The surface this antibody Fv covers on the molybdopterin synthase sulfur carrier subunit of Cellulomonas runs from a short helix and loop near the N-terminus, across neighbouring strands, to the C-terminal tail. Much of it consists of small nonpolar side chains and exposed backbone.

The target sequence: MTATMLLPAVLAGRAGGARTLHVTGATIAEVLEHVGAEHADLVEVIRGREGLSRYVNVYVNEVDVRGSGGLDTPVAAGDEIAVIPAVAGG

The starting Fv: VH: QVQLVQSGAEVKKPGASVKVSCKASGYTSAFNYINWVRQAPGQGLEWMGEIDLYLGATYYDEKFQGRVTMTRDTSISTAYMELSRLRSDDTAVYYCARLGVSYLNPDDYWGQGTTVTVSS VL: DIQMTQSPSFLSASVGDRVTITCRASQSVDDDLAWYQQKPEKAPKRLIYKASSLQSGVPSRFSGSGSGTEFTLTISSLQPEDFATYYCQQDYRVPYTFGQGTKLEIK

Predicted complex (target, then binder):
Amino acid sequence: MTATMLLPAVLAGRAGGARTLHVTGATIAEVLEHVGAEHADLVEVIRGREGLSRYVNVYVNEVDVRGSGGLDTPVAAGDEIAVIPAVAGG
Amino acid sequence: QVQLVQSGAEVKKPGASVKVSCKASGYTSAFNYINWVRQAPGQGLEWMGEIDLYLGATYYDEKFQGRVTMTRDTSISTAYMELSRLRSDDTAVYYCARLGVSYLNPDDYWGQGTTVTVSS
Amino acid sequence: DIQMTQSPSFLSASVGDRVTITCRASQSVDDDLAWYQQKPEKAPKRLIYKASSLQSGVPSRFSGSGSGTEFTLTISSLQPEDFATYYCQQDYRVPYTFGQGTKLEIK
Repeated sequence: MTATMLLPAVLAGRAGGARTLHVTGATIAEVLEHVGAEHADLVEVIRGREGLSRYVNVYVNEVDVRGSGGLDTPVAAGDEIAVIPAVAGG
Repeated sequence: QVQLVQSGAEVKKPGASVKVSCKASGYTSAFNYINWVRQAPGQGLEWMGEIDLYLGATYYDEKFQGRVTMTRDTSISTAYMELSRLRSDDTAVYYCARLGVSYLNPDDYWGQGTTVTVSS
Repeated sequence: DIQMTQSPSFLSASVGDRVTITCRASQSVDDDLAWYQQKPEKAPKRLIYKASSLQSGVPSRFSGSGSGTEFTLTISSLQPEDFATYYCQQDYRVPYTFGQGTKLEIK
């Protein structure tokens, strides 16, 4: 029933300090909605009104969601969602 | 590949500040955040905090809150850690490191360390 | 904060020995546990992440096990280059605390 979401330290502080969250949802969008109920500050960094933030990369089981459906990417129980800060472009 | 090169040793008096730099060289696609870790002489490792190099967002260990400031200059691929109101027990080697978050990018990269000595 | 306690603090062993270092967390860290090696005047090097996964390029004589609050680093047959100080670190919850270290010296 749950997936895991892995966070870097700079985002863990927005999630009560936890590096790993146990999350639910059928898609990335739904996962973020459910996470945002408790950790709105975290979700604000991950997405905006127009979709996933350009300042992070999101992976499901090592696959970048931007190549597989973005916010609509399916999430299943036991999946690993990694949120990784984007590389600075200058 | 990625190499982290830190600024040279510093000697400071109590009450002063020190600013240590950490420059990424080589392939920089994995240079997206930096951790700072220190080690007092003969002691263990102590995690200080992390900075996101793109947005400049930070998280500091509460032990250092109010005394530490982490910044960056993306135009020269450099992160900075500044520690103010130095005390003798801040004498340590300060490391910058990029520590992997997951098996996507598990490798760690460490700077060579910067010795900071605080004495009167 | 989560306290990490290593045992033993000091260990003397010979080349070829099997050694075991343990790390205990003050509360569960699931498997979010890393092991580092540090040689004198050098930066640490991560050997193990996620309790049991070997970093690329780390010899297979190193292994990690455990979950929750108890973790073990094992070196199955010591080599001359393995004499160093070893640290565990939890990365389950900020701040990411280290154990106090285990110094492994040649007998």

Numbering is sequential along each chain and follows no antibody scheme. Every structure and outcome here is computed; none comes from a measurement.

## Candidate 1: light-chain Arg93

The model says leucine in place of light-chain Arg93 greatly weakens the interface relative to the start. This CDR-L3 arginine hydrogen-bonds to the backbone of target Gly16 and lies against Gly17 and Ala18. The variant has no reliable pose, but leucine's side chain cannot donate that bond, which may explain the loss.

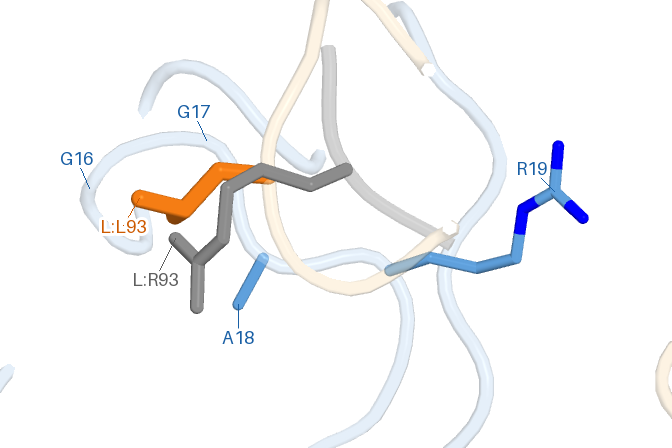
Leucine (orange) in place of light-chain Arg93 (gray), with target Gly16, Gly17, Ala18 and Arg19 in blue. Each close-up shows one of several predicted models, with close polar atoms joined by dashes; the text counts only contacts that most of the models share.

## Candidate 2: heavy-chain Glu50

For valine in place of heavy-chain Glu50, the predicted result is a large loss of binding relative to the start. The glutamate, in CDR-H2, touches target Ala9 and Val10 and hydrogen-bonds to their backbone. A carboxylate suits the free amides at the beginning of a helix, and valine probably leaves them unsatisfied, though its pose is uncertain.

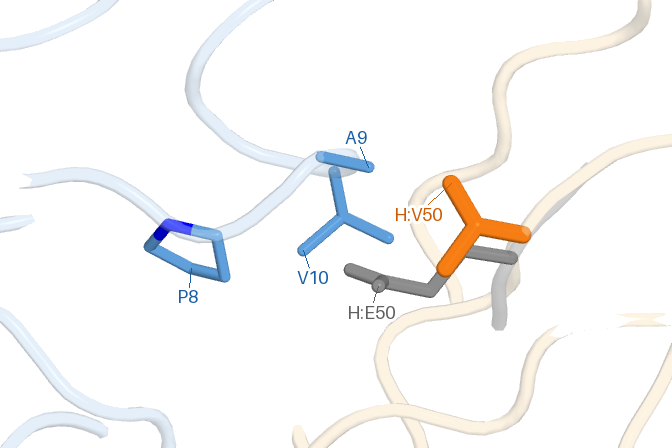
Valine in place of heavy-chain Glu50, overlaid on the earlier pose with target Pro8, Ala9 and Val10.

## Candidate 3: heavy-chain Leu55

Consider aspartate in place of heavy-chain Leu55, which is expected to make binding far worse. The leucine rests against target Tyr55. The variant cannot be placed with confidence; presumably a short, charged side chain is a poor substitute for hydrocarbon beside that ring.

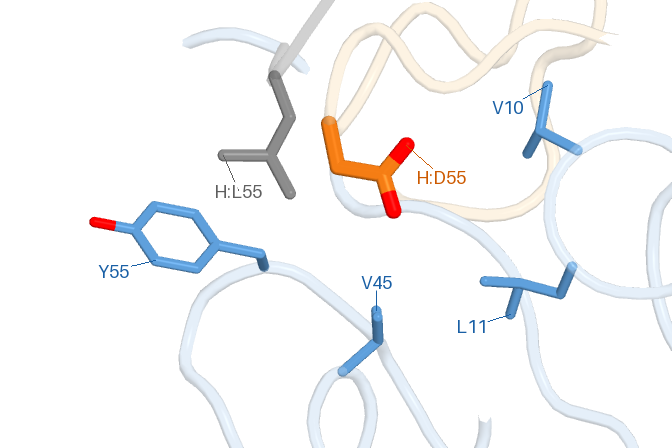
Aspartate in place of heavy-chain Leu55, overlaid on the earlier pose with target Val10, Leu11, Val45 and Tyr55.

## Candidate 4: light-chain Arg93

Glycine in place of light-chain Arg93 sharply weakens the modelled interface, and no dependable pose emerges. Glycine has no side chain to reach the backbone of target Gly16 or cover Gly17 and Ala18. It may also loosen the loop, but the missing hydrogen bond is what it shares with leucine.

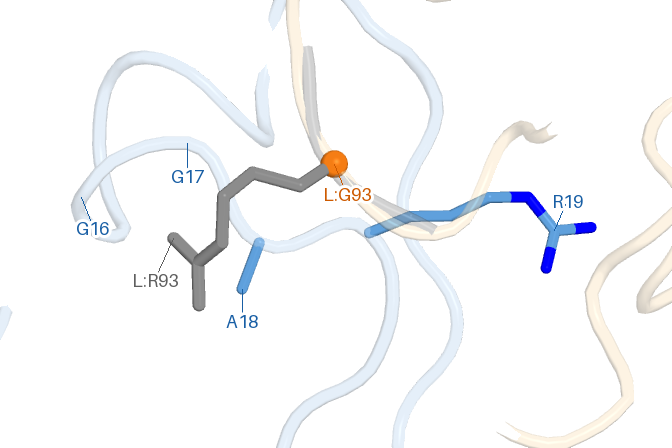
Glycine in place of light-chain Arg93, overlaid on the earlier pose with target Gly16 through Arg19.

## Candidate 5: heavy-chain Asn32

With isoleucine in place of heavy-chain Asn32, computed binding falls far below that of the start. This CDR-H1 asparagine hydrogen-bonds to the backbone of target Pro85 and sits against Pro85 and Val87. Isoleucine's placement is unresolved, but its branched bulk and lack of a polar group could both count against it.

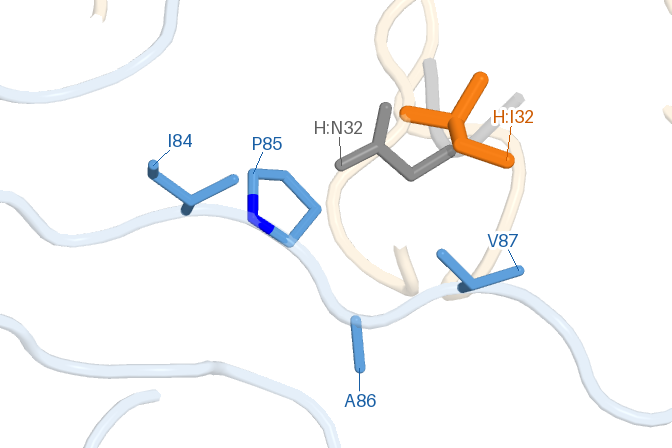
Isoleucine in place of heavy-chain Asn32, overlaid on the earlier pose with target Ile84 through Val87.

## Candidate 6: light-chain Val94

Take aspartate in place of light-chain Val94, which is predicted to worsen binding severely. The valine nestles against target Ala9 and Gly17, and its backbone hydrogen-bonds to that of Gly17. Aspartate could in principle keep the bond, so the likelier trouble is burying a charge here. There is no trustworthy pose to confirm it.

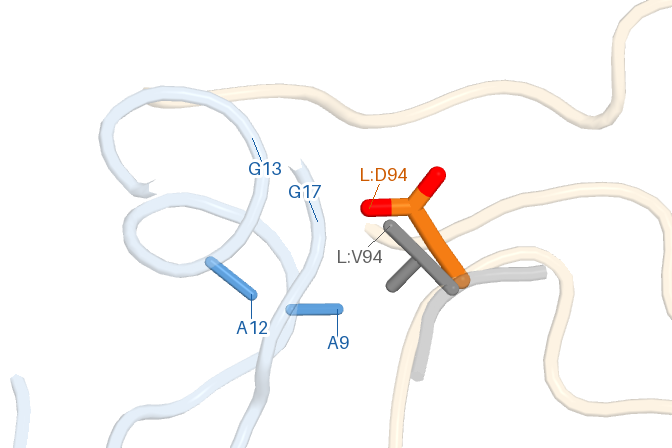
Aspartate in place of light-chain Val94, overlaid on the earlier pose with target Ala9, Ala12, Gly13 and Gly17.

## Candidate 7: heavy-chain Phe31

According to the model, alanine in place of heavy-chain Phe31 weakens the interface, though less drastically than the preceding mutations. The phenylalanine only grazes target Val87, and the variant's pose is uncertain, so the contacts do not explain the loss.

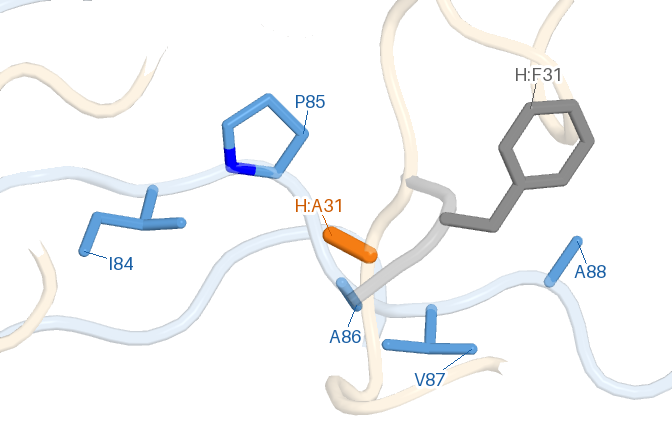
Alanine in place of heavy-chain Phe31, overlaid on the earlier pose with target Ile84 through Ala88.

## Candidate 8: light-chain Asp91

For phenylalanine in place of light-chain Asp91, the prediction is a large loss of binding against the start. The aspartate engages target Arg19 through a salt bridge, a backbone hydrogen bond and close packing. Phenylalanine gives no convincing pose, plausibly because it removes the complementary charge and crowds the arginine.

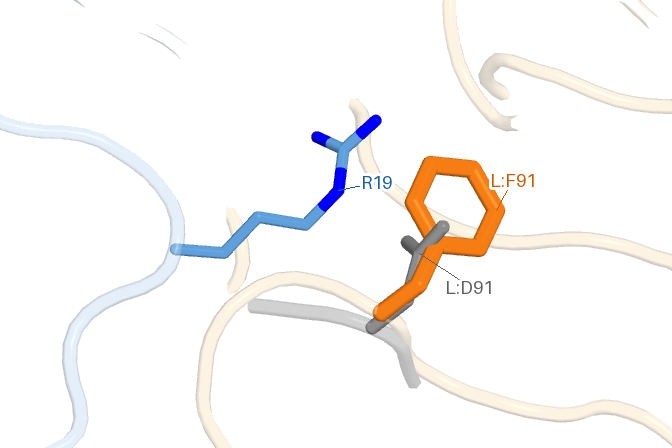
Phenylalanine in place of light-chain Asp91, overlaid on the earlier pose with target Arg19.

## Candidate 9: heavy-chain Leu104

Consider arginine in place of heavy-chain Leu104, which worsens predicted binding. This CDR-H3 leucine lies on target Tyr59 and Glu62. One might imagine arginine pairing with the glutamate, but no reliable pose appears, suggesting that compact nonpolar packing suits the spot better. The start remains the best design so far.

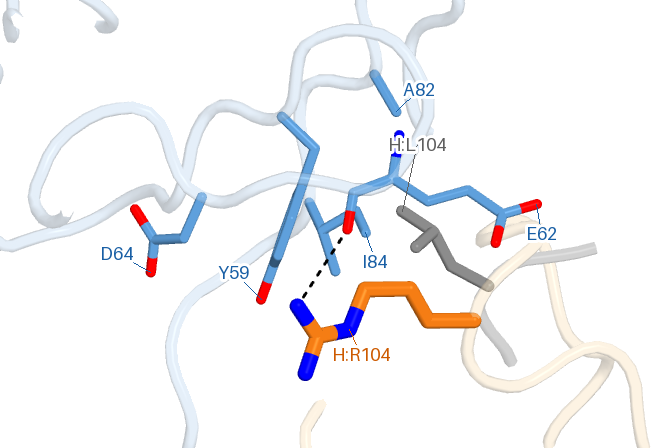
Arginine in place of heavy-chain Leu104, with target Tyr59, Glu62, Asp64, Ala82 and Ile84.

## Candidate 10: light-chain Tyr92

The model says asparagine in place of light-chain Tyr92 strengthens the interface. Both residues make the same backbone-to-backbone hydrogen bond with target Arg19, so the aromatic ring seems dispensable, although the contacts leave the gain unexplained. Light-chain Asn92 is carried forward.

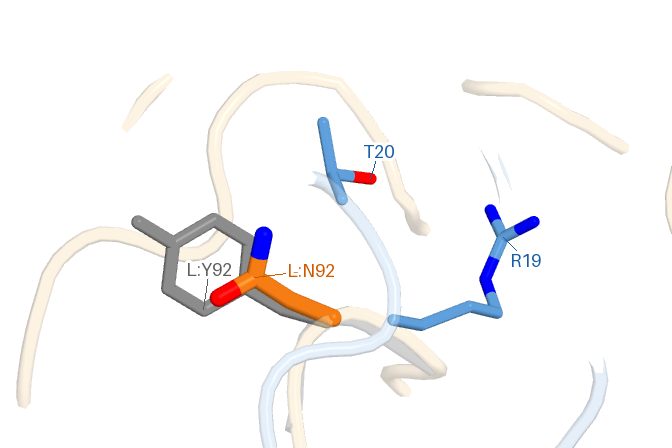
Asparagine in place of light-chain Tyr92, with target Arg19 and Thr20.

## Candidate 11: heavy-chain Tyr33

With leucine in place of heavy-chain Tyr33, computed binding shows a gain over the best design so far. The tyrosine contacts target Pro85, whereas leucine reaches both Pro8 and Pro85, perhaps because a smaller aliphatic group fits better between the rings.

Elsewhere, light-chain Asp30 gains a hydrogen bond to target His22. Heavy-chain Asn32 loses its bond to target Pro85, while heavy-chain Asp52 and Thr74 lose touch with target Val10 and Ala88, respectively. The mutation is kept.

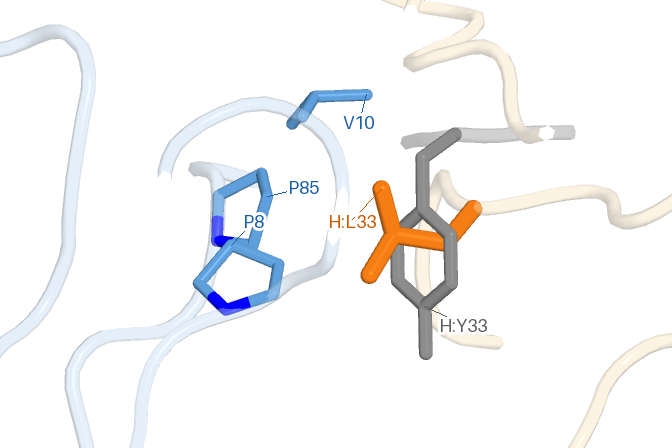
Leucine in place of heavy-chain Tyr33, with target Pro8, Val10 and Pro85.

## Candidate 12: heavy-chain Leu55

Now take aspartate in place of heavy-chain Leu55 on this updated background, where it is expected to bind far worse than the best design so far. The leucine still leans on target Tyr55, and aspartate again yields no settled pose. The two retained mutations apparently do nothing to make a carboxylate tolerable here.

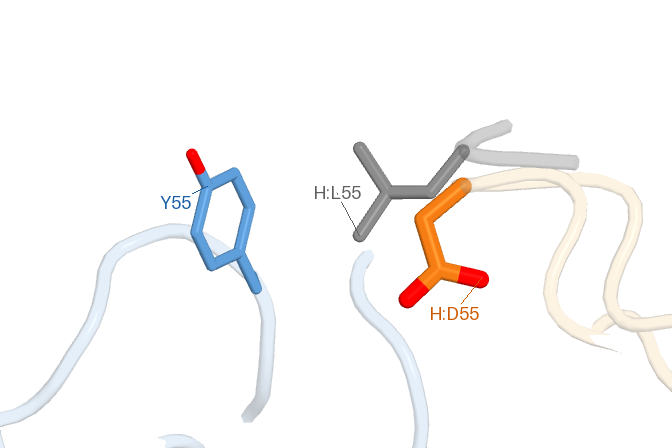
Aspartate in place of heavy-chain Leu55, overlaid on the earlier pose with target Tyr55.

## Candidate 13: heavy-chain Phe31

Methionine in place of heavy-chain Phe31 leaves the modelled interface about as strong as before. The phenylalanine now just brushes target Ile84, and methionine makes no consistent target contact. Given the loss with alanine, bulk here may serve to support the antibody's own loop. The best design so far keeps phenylalanine.

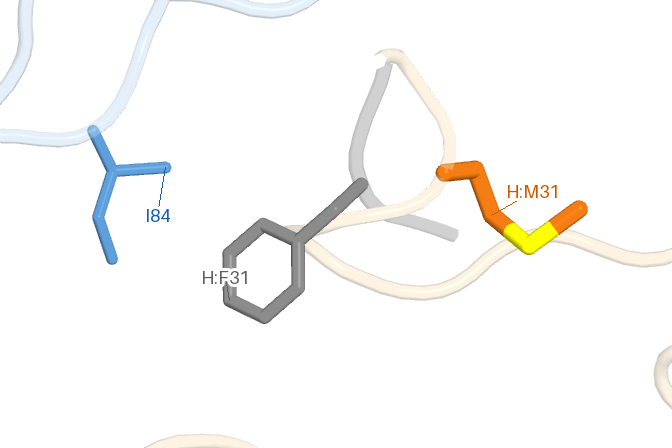
Methionine in place of heavy-chain Phe31, with target Ile84.

## Candidate 14: heavy-chain Asp52

For leucine in place of heavy-chain Asp52, the predicted result is a gain in binding over the best design so far. Aspartate touches only target Pro85, while leucine spans Val10, Leu11 and Pro85. Covering this nonpolar patch with hydrocarbon instead of a charge is the likely benefit.

Heavy-chain Asn32 recovers its hydrogen bond to target Pro85, and heavy-chain Tyr54 and Leu55 pick up target Arg54 and Val45, respectively. Light-chain Asp30 loses its bond to target His22, and light-chain Asp32 gives up its salt bridge to target Arg19 and hydrogen bond to Thr20. The leucine is carried forward.

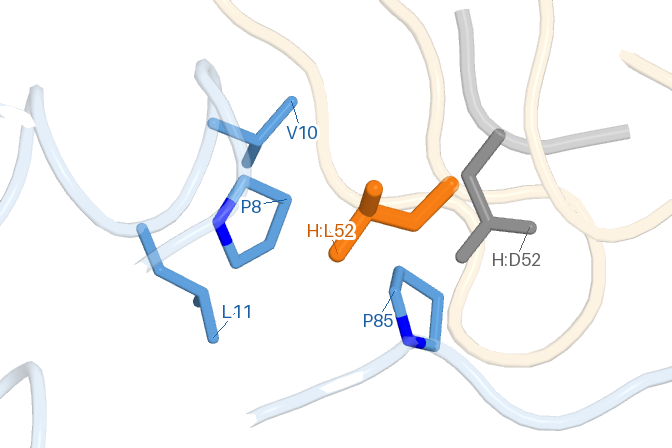
Leucine in place of heavy-chain Asp52, with target Pro8, Val10, Leu11 and Pro85.

## Candidate 15: heavy-chain Glu50

Consider methionine in place of heavy-chain Glu50, which makes predicted binding much worse. The variant cannot be positioned reliably. Methionine has the reach that valine lacks, yet neither can reproduce the carboxylate's hydrogen bonds to the backbone of target Ala9 and Val10, which points to those bonds as the requirement. Glutamate stays.

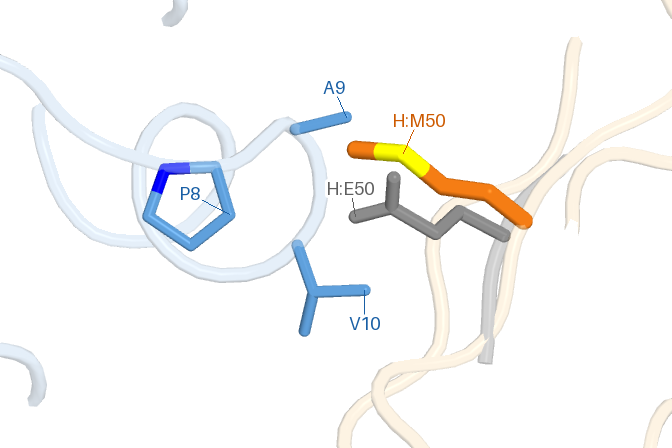
Methionine in place of heavy-chain Glu50, overlaid on the earlier pose with target Pro8, Ala9 and Val10.

## Candidate 16: heavy-chain Leu55

In the model, valine in place of heavy-chain Leu55 greatly weakens the interface. Leucine contacts target Val45 and Tyr55; with valine the pose shifts, and the side chain meets target Pro85, Ala86 and Val87 instead.

Heavy-chain Leu52, Ala57 and Tyr59 gain contacts with target Pro8, Val10 and Ala9, respectively, but heavy-chain Asn32 loses its hydrogen bond and packing on the target's tail. Together with the aspartate results, this suggests that the position needs leucine's length as well as its nonpolar character. Leucine is retained.

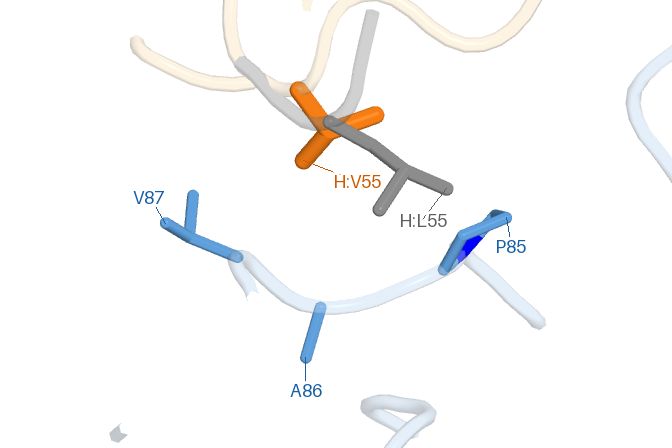
Valine in place of heavy-chain Leu55, with the old binder overlaid on the new pose beside target Pro85, Ala86 and Val87.

## Candidate 17: heavy-chain Ala57

With methionine in place of heavy-chain Ala57, computed binding drops far below the best design so far. Alanine only skims target Val10 and Arg14, whereas methionine presses against both and reaches Val45. Heavy-chain Leu33 gains contact with target Pro8, but heavy-chain Glu50, Leu52 and Leu55 lose their packing against target Val10, Leu11 and Val45, respectively. The larger side chain probably displaces its neighbours, and it is not kept.

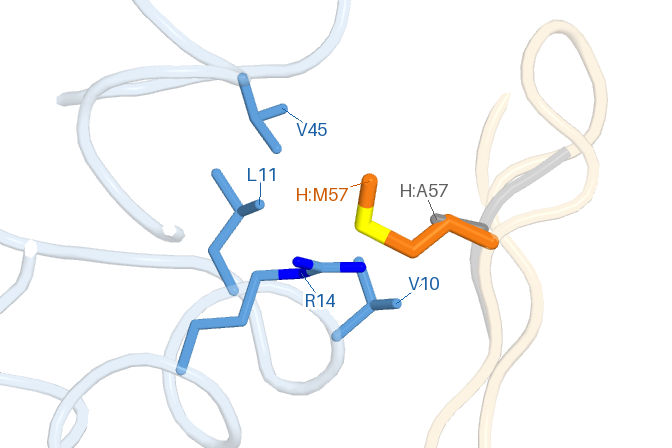
Methionine in place of heavy-chain Ala57, with target Val10, Leu11, Arg14 and Val45.

## The design and its interface

The best design overall has asparagine in place of light-chain Tyr92 and leucine in place of both heavy-chain Tyr33 and Asp52. It is predicted to bind far better than the start, with a confidently modelled interface.

Its sequence: VH: QVQLVQSGAEVKKPGASVKVSCKASGYTSAFNLINWVRQAPGQGLEWMGEILLYLGATYYDEKFQGRVTMTRDTSISTAYMELSRLRSDDTAVYYCARLGVSYLNPDDYWGQGTTVTVSS VL: DIQMTQSPSFLSASVGDRVTITCRASQSVDDDLAWYQQKPEKAPKRLIYKASSLQSGVPSRFSGSGSGTEFTLTISSLQPEDFATYYCQQDNRVPYTFGQGTKLEIK

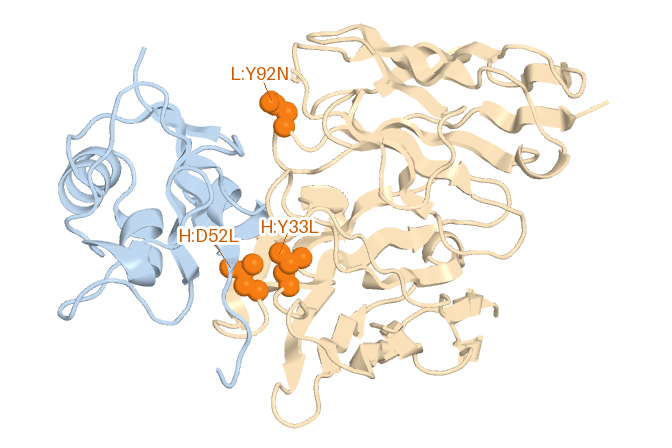
The whole final complex, with the target pale blue, the binder pale orange and the side chains that differ from the start as orange spheres.

The predictions favor polar side chains where the target offers backbone to bond with: heavy-chain Glu50 for target Ala9 and Val10, heavy-chain Asn32 for target Pro85, and light-chain Arg93 for target Gly16. They also favor an acid at light-chain position 91 to pair with target Arg19. Light-chain position 92 bonds through its backbone, and asparagine fares better there than tyrosine.

Over the nonpolar surface formed by target Val10, Leu11, Val45, Tyr55 and Pro85, they favor leucines at heavy-chain positions 33, 52 and 55. Heavy-chain Leu104 and light-chain Val94 add packing on either side, while heavy-chain position 31 appears to need bulk and position 57 to stay small. The mutations they disfavor trade a polar anchor for a nonpolar residue, put charge on a packing site, shorten heavy-chain Leu55, or add bulk that disturbs neighbouring contacts.